# Tuning a nanobody against a Bordetella dehydrogenase domain

The starting design is a nanobody that sits against a mostly helical patch on a 6-phosphogluconate dehydrogenase NADP-binding domain-containing protein from Bordetella. All structures and binding effects here are computed, and would need experiments to confirm them.

Target sequence: MDTISIIGLNDTGAHAARQLLACQPDCDITVYDRDPLRGEAFRGQATLAGSPAEALRESRLIVLALSDPHEIDRVLRRYSDGDVTVTLRGKQVLDLCPHAGDWGRQLAHAIRAAGADYRPSTARELPGLIAGAVSARSP

Starting nanobody: EVQLVESGGGLVQPGGSLTLSCAASGFTFSSYIMAWYRQAPGKKRELVAYINSGGRTHYMKSVKGRFTISRDNAKNSVYLQMNSLRAEDTAVYYCAASIIYTGRIYWGQGTLVTVSS

Predicted starting complex, target first:
Amino acid sequence: MDTISIIGLNDTGAHAARQLLACQPDCDITVYDRDPLRGEAFRGQATLAGSPAEALRESRLIVLALSDPHEIDRVLRRYSDGDVTVTLRGKQVLDLCPHAGDWGRQLAHAIRAAGADYRPSTARELPGLIAGAVSARSP
Amino acid sequence: EVQLVESGGGLVQPGGSLTLSCAASGFTFSSYIMAWYRQAPGKKRELVAYINSGGRTHYMKSVKGRFTISRDNAKNSVYLQMNSLRAEDTAVYYCAASIIYTGRIYWGQGTLVTVSS
Repeated sequence: MDTISIIGLNDTGAHAARQLLACQPDCDITVYDRDPLRGEAFRGQATLAGSPAEALRESRLIVLALSDPHEIDRVLRRYSDGDVTVTLRGKQVLDLCPHAGDWGRQLAHAIRAAGADYRPSTARELPGLIAGAVSARSP
Repeated sequence: EVQLVESGGGLVQPGGSLTLSCAASGFTFSSYIMAWYRQAPGKKRELVAYINSGGRTHYMKSVKGRFTISRDNAKNSVYLQMNSLRAEDTAVYYCAASIIYTGRIYWGQGTLVTVSS
């Protein structure tokens, strides 16, 4: 049973959650958003993480759906020098709200330096990426 | 076609009470989580309280014990009883509806609450 965490339940993240629940019924889904109403919509269908740290611990495949750079930094405990201070070793991060320019490039570098594979993605690509990721993890 | 219409906002003294109402139409009310948000001048909109279809409630820390959210499924309405009002409760209050299992949120137009002496 593969586990996927979705961090951020804006329109993009909520769409990702619905797709995974519909298309990957054998995969355990954990969701997190700082607004608890957004997580409550998935009660009974997904695990509701109480913190970003819990969502990160639950899964190797992380779907990041946060458009606000401040929220991204808070989730990753990223300080003004740009380092990610949580360990992401062995994780794959699919970023559904990628940022252009220097900030986005620095974020990608910081995530990789913390031990994760990082891929900017779109919601439209998600069904194929999730199916591929689940298939690659099967023994 | 989803419509959420707030009412009950106004001017009230500190320590006073006010009841906000939200009438909902255009959807099956019992399938939705109903919520109140507020937005103070210069601040981001923040969740105040929600009530799910089964009656489970959640409150932001600063209003817990002072505010009560309730719903009347027969009248397609949600209410926010606000007691012991403070100046920091001054905001535009928005009714919101979230579809169970999809997470889509619909918003009302807002009703202004001013707490001032």

Residues are numbered sequentially along each chain, without an antibody numbering scheme. The binder's I33, Y37, L47, Y50, H58 and S98 gather around target P36 and L37. In its second binding loop, CDR2, Y50 and N52 hydrogen-bond to target E40, and R56 adds a salt bridge. Its third loop, CDR3, reaches target R18, R38, A41 and Q45.

Every change is made in the binder. Each mutant is compared with the reference, the best design so far.

## What is the binding outcome of N52→D + R56→S + Y101→S + T102→S?

A large predicted reduction, with no reliable pose. The first two changes remove partners of target E40 and put a negative charge beside it. Repulsion is plausible, but the CDR3 changes could also contribute.

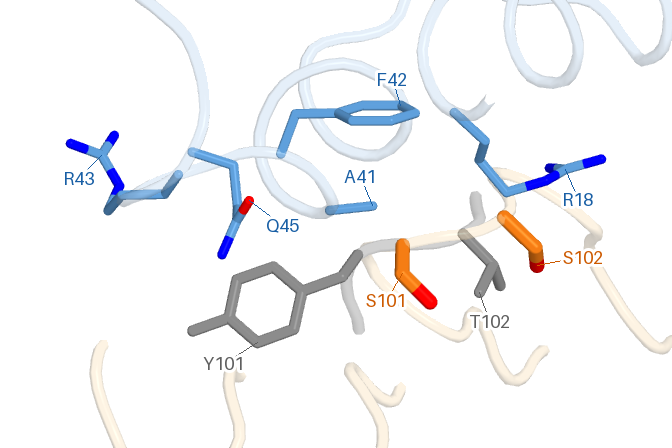
Y101→S + T102→S overlaid on the earlier pose near target R18, A41 and Q45, with old side chains gray, new ones orange and target residues blue. In every panel, a dashed line is a polar contact in that particular model; the discussion ignores those that don't recur across predictions.

## Does I100→P weaken or strengthen the association?

It is predicted to strengthen it, and this mutant becomes the reference. Both residues only graze target A41, so contacts do not explain the gain. Proline restricts the backbone and may hold CDR3 in a useful shape.

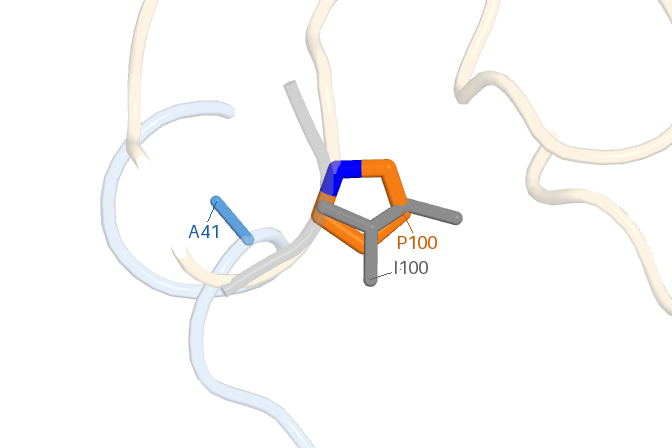
I100→P beside target A41.

## What is the net effect of N52→D + R56→S + P100→Y + Y101→S?

A large loss in computed binding, and the nanobody cannot be placed with confidence. Aspartate again replaces a hydrogen-bond partner of target E40, while CDR3 gives up its proline and the ring lying against target L21 and Q45.

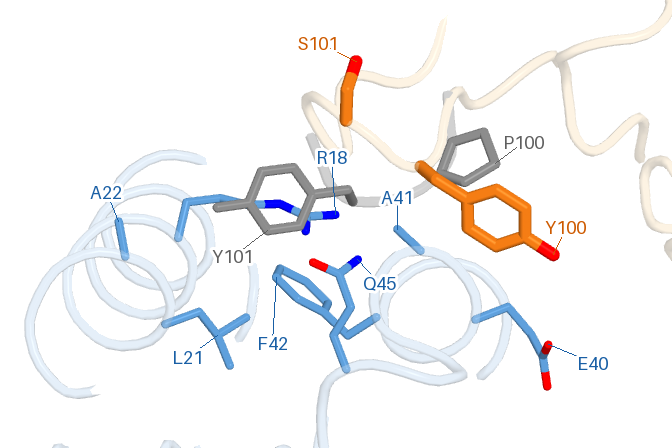
P100→Y + Y101→S with target R18, L21, A41 and Q45.

## How does binding fare with P100→V?

It falls in the prediction. Valine brushes target A41 just as lightly as proline does. Two branched, greasy residues have now done worse than proline here, which suggests that backbone shape is what counts.

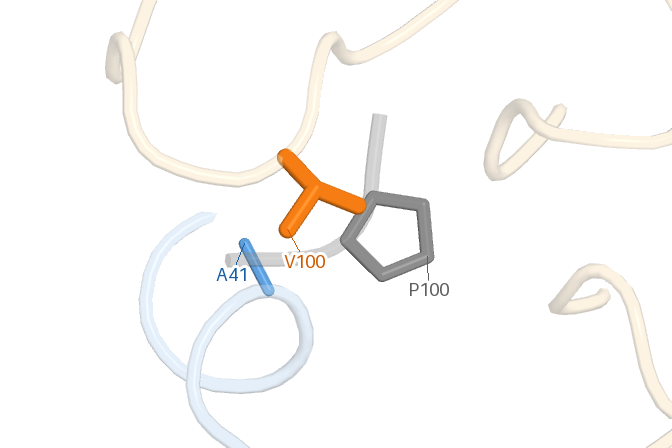
P100→V next to target A41.

## Does Y50→G + P100→L + Y101→I + T102→A loosen or tighten binding?

It loosens modelled binding greatly, leaving no dependable pose. Glycine removes the ring that covers target P36, L37 and E40, along with its hydrogen bond. That cost cannot be separated from the three CDR3 changes.

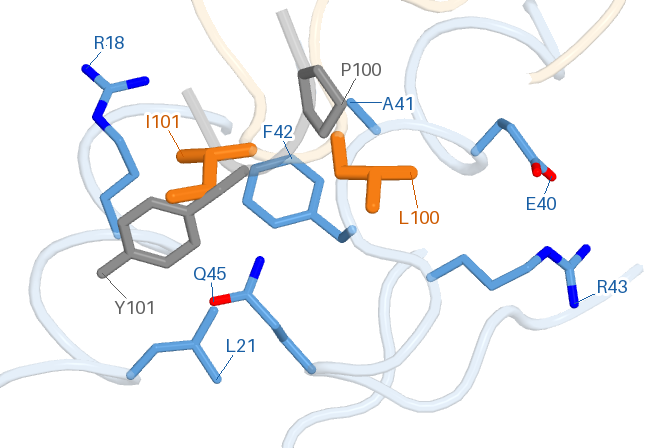
P100→L + Y101→I laid onto the earlier pose near target L21, A41 and Q45.

## On balance, what does Y50→D + I105→V do?

It brings a large predicted loss and an uncertain placement. Aspartate would put a short acid where tyrosine bonds to the acidic target E40, and valine shortens the side chain resting on target R38.

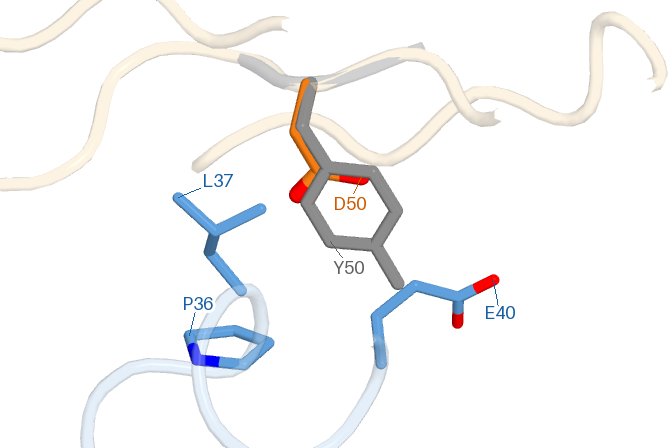
Y50→D overlaid on the earlier pose with target P36, L37 and E40.

## What is the binding outcome of I99→E + G103→N?

A predicted improvement, and both changes carry forward. G103 hardly reaches the target, whereas asparagine hydrogen-bonds to the backbone of target L9 and R38 and packs against target A14 and R38. An amide suits exposed backbone because it can both donate and accept hydrogen bonds.

Position 99 goes from skimming target A41 to no lasting contact, and binder Y101 and T102 lose their backbone bonds to the target. N103 looks the likelier source of the gain, though it is not tested alone.

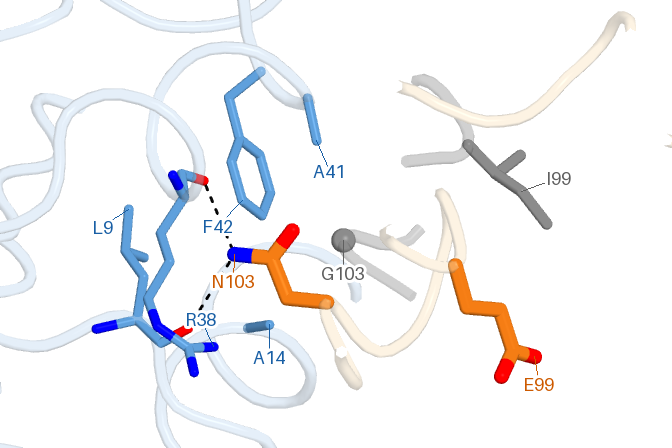
I99→E + G103→N with target L9, A14, R38 and A41.

## Does Y50→R + R56→D + S98→K + Y101→F weaken or strengthen the association?

It weakens the computed association sharply, and no convincing pose emerges. The Y50 ring disappears, an acid replaces the salt-bridge partner of target E40, and lysine brings charge toward the hydrophobic target L37. Any of these could hurt.

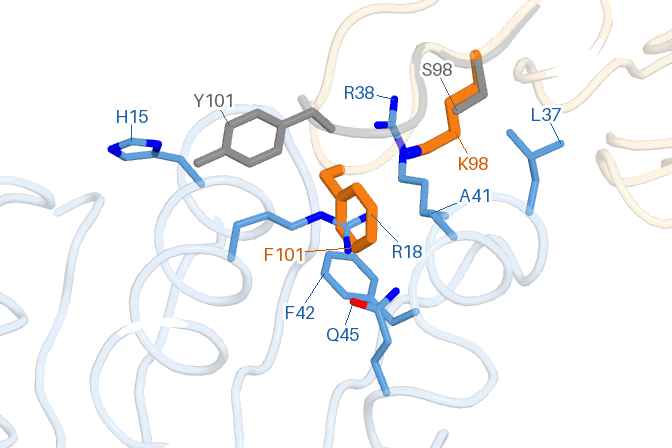
S98→K + Y101→F placed on the earlier pose near target R18, L37 and R38.

## What is the net effect of H58→Y?

No meaningful shift is predicted, so the reference keeps histidine. Either ring rests on target P36, apparently doing the same job for CDR2.

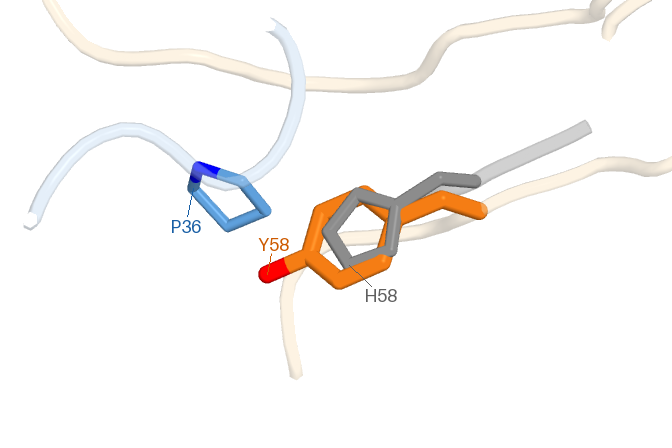
H58→Y beside target P36.

## How does binding fare with H58→Y + S98→L + E99→D + Y101→S?

It improves in the model, and all four changes enter the reference. S98 touches only target L37, while leucine also reaches target R38, plausibly filling out the hydrophobic contact. Position 101 trades packing against target R18 for a backbone hydrogen bond to it.

Y58 stays on target P36, D99 has no steady partner, and binder N103 stops packing against target R38. Leucine is an appealing explanation, but the gain belongs to the set.

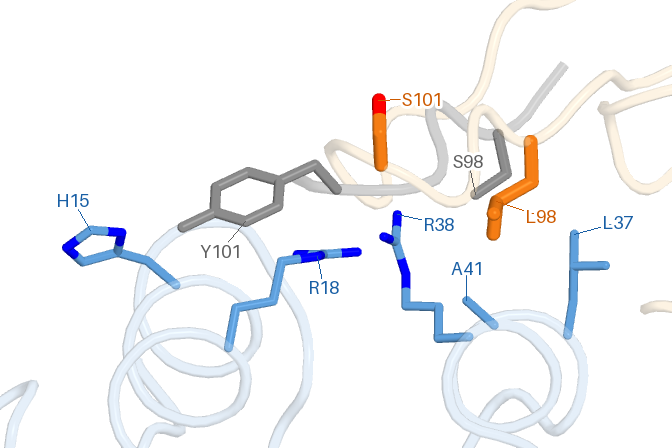
S98→L + Y101→S with target R18, L37 and R38.

## Does I33→R + R56→S + L98→Y + I105→V loosen or tighten binding?

It loosens predicted binding severely, with no trustworthy pose. Binder I33, L98 and I105 all touch target L37. Adding charge, adding bulk and trimming a side chain at once probably spoils that fit. The arginine lying against target R43 is also gone.

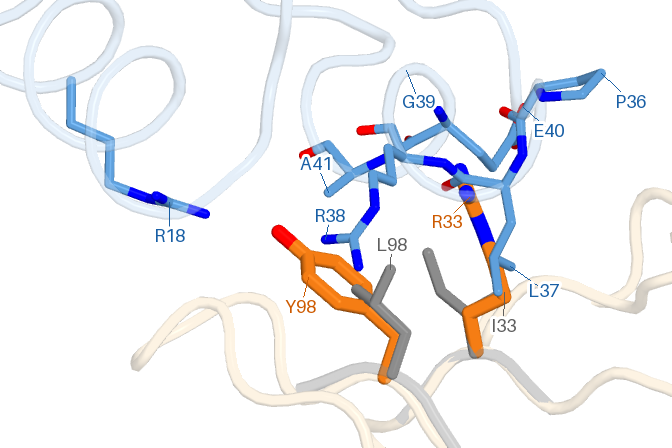
I33→R + L98→Y overlaid on the earlier pose around target L37, R38 and E40.

## On balance, what does Y50→E do?

It causes a large computed loss and leaves the pose unresolved. This single change isolates position 50. Glutamate likely fails twice over: it lacks a ring to cover target P36 and L37, and it would repel target E40, to which tyrosine donates a hydrogen bond.

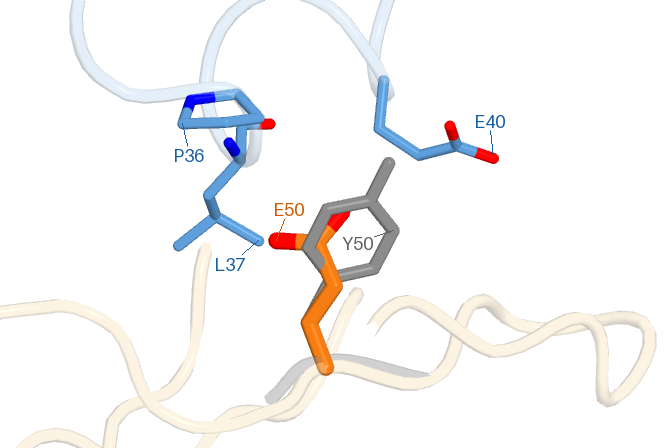
Y50→E laid onto the earlier pose beside target P36, L37 and E40.

## What is the binding outcome of Y50→P + Y58→F?

A predicted reduction. Proline keeps only a faint touch on target L37, and both positions 50 and 52 lose their hydrogen bonds to target E40. The ring at 58 shifts from target P36 to E40, which apparently does not compensate.

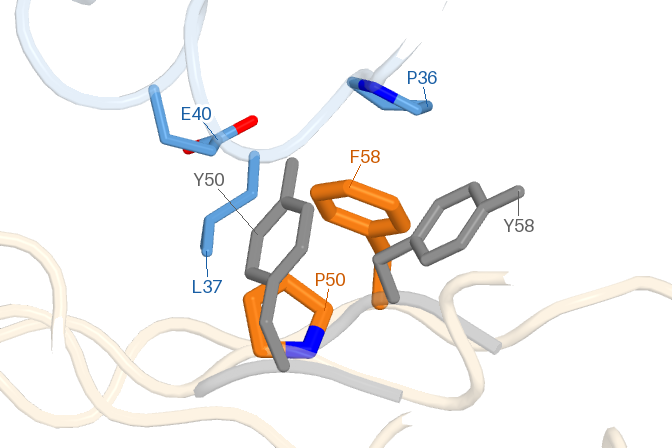
Y50→P + Y58→F with target P36, L37 and E40.

## Does N52→D + P100→K weaken or strengthen the association?

It weakens it in the model. Position 52 swaps a hydrogen bond to target E40 for a like charge close by. Lysine keeps the backbone bond that P100 now makes to target R18, and picks up contact with target A41 as binder I33 loses it. Repulsion and a looser loop are both plausible causes.

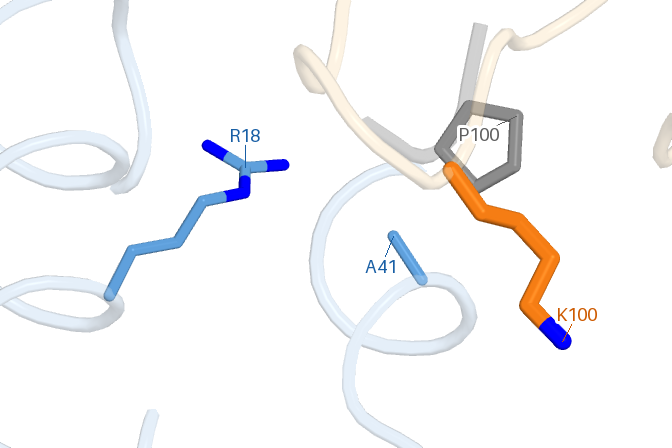
P100→K near target R18 and A41.

## What is the net effect of Y58→H + P100→Y?

A net loss in predicted binding. Histidine still rests on target P36, while Y100 gains packing against target A41 but drops the backbone bond to target R18. Since the two rings at 58 performed alike earlier, position 100 is the stronger suspect.

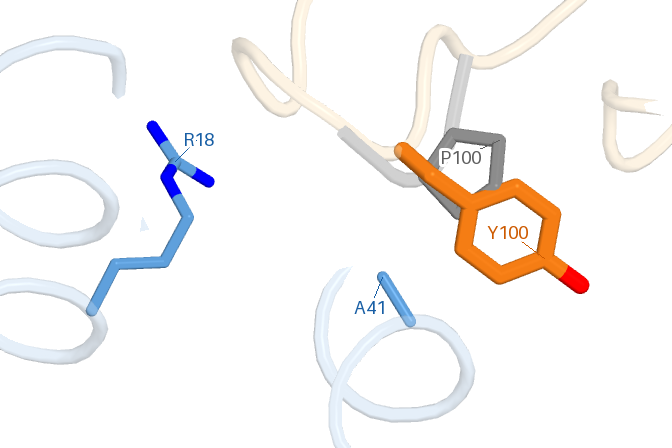
P100→Y near target R18 and A41.

## How does binding fare with L98→T + T102→Q?

It is predicted to decline. Threonine keeps contact with target L37, but target R38 loses its packing with binder positions 98 and 105 and a backbone bond with binder N103.

Q102 turns a slight touch on target R18 into a backbone bond, and N103 finds target N10 and D11. These new hydrogen bonds seem not to repay the lost hold on R38.

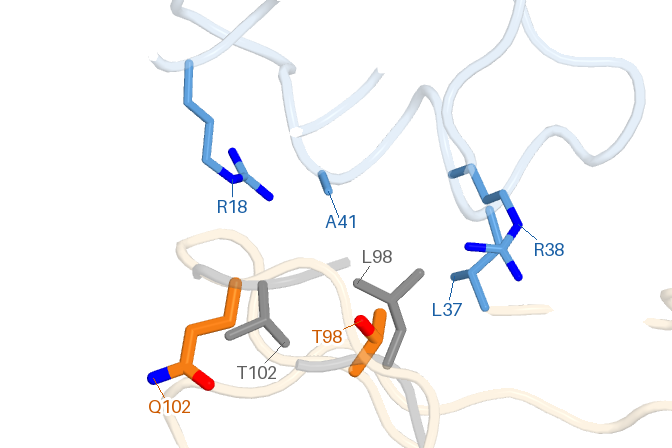
L98→T + T102→Q with target R18, L37 and R38.

## Does S53→R + L98→S + D99→I + P100→A loosen or tighten binding?

It loosens computed binding greatly. Serine at 98 no longer reaches target R38. Alanine keeps the backbone bond to target R18 and touches target A41, but binder S101 loses its own bond to R18, and binder I33 and A35 each lose packing. Positions 53 and 99 make no stable contact before or after, though they could act indirectly.

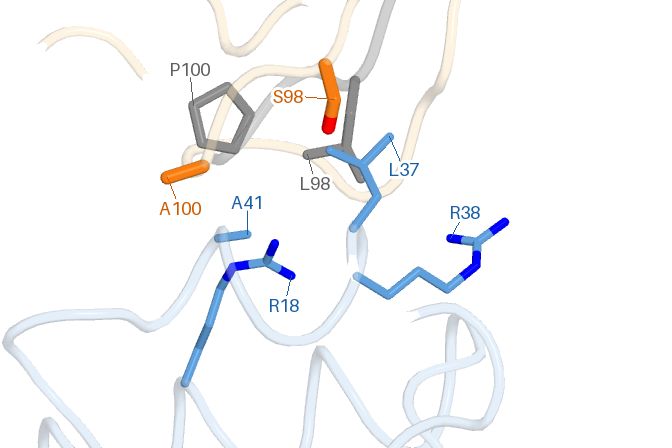
L98→S + P100→A with target R18, L37, R38 and A41.

## On balance, what does Y50→F + L98→I + N103→R + I105→R do?

It produces a large predicted loss, without a credible pose. Phenylalanine lacks the hydroxyl that bonds to target E40, and isoleucine reshapes the contact with target L37 and R38. Two arginines also arrive near the positive R38, where crowding and repulsion are likely.

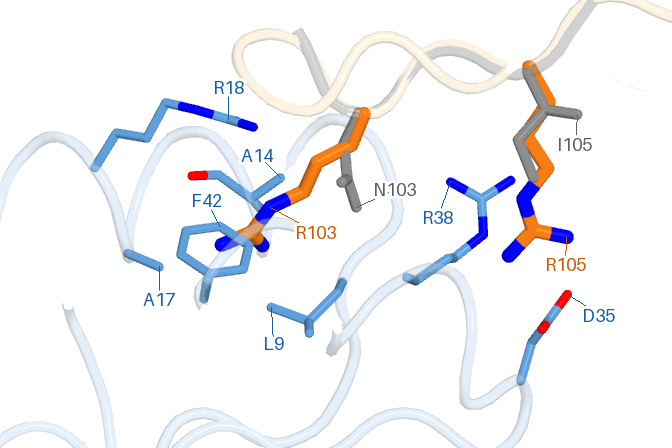
N103→R + I105→R overlaid on the earlier pose near target L9, A14, R18 and R38.

## What this target wants from a binder

The best design is the H58→Y + S98→L + E99→D + Y101→S mutant, which also inherits I100→P and G103→N. It is predicted to bind far better than the start, with a confidently modelled interface.

Final nanobody: EVQLVESGGGLVQPGGSLTLSCAASGFTFSSYIMAWYRQAPGKKRELVAYINSGGRTYYMKSVKGRFTISRDNAKNSVYLQMNSLRAEDTAVYYCAALDPSTNRIYWGQGTLVTVSS

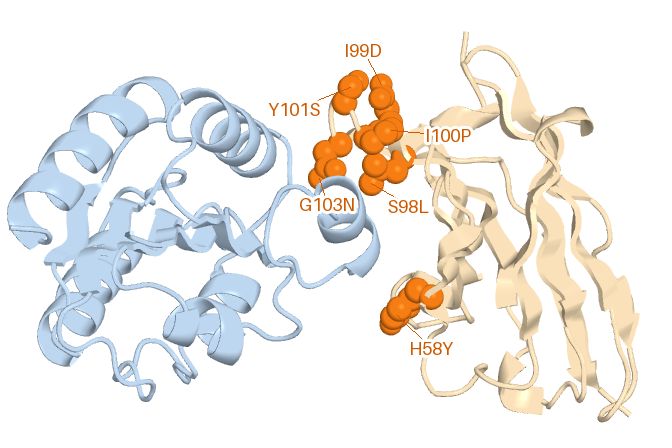
The final complex, with the target pale blue, the binder pale orange and side chains that differ from the start as orange spheres.

The predictions favor a hydrophobic cradle around target P36 and L37, built from binder I33, A35, Y37, L47, Y50, L98 and I105, with the last two extending to target R38. Tyrosine at 50 is especially well suited, combining a broad ring with a hydrogen bond to target E40. Neutral N52 supplies another bond to that acid, and position 58 accepts histidine or tyrosine.

In CDR3, they favor proline at 100, probably for loop shape, with the backbones of P100 and S101 bonding to target R18. Asparagine at 103 reaches the target's backbone at L9. Support for L98, S101 and N103 comes only from combined changes.

The predictions argue against placing acids near target E40, removing the Y50 ring or replacing P100. Less directly, they discourage shrinking L98 and putting positive charge beside target L37 and R38, even though a smaller residue at 98 can still touch L37.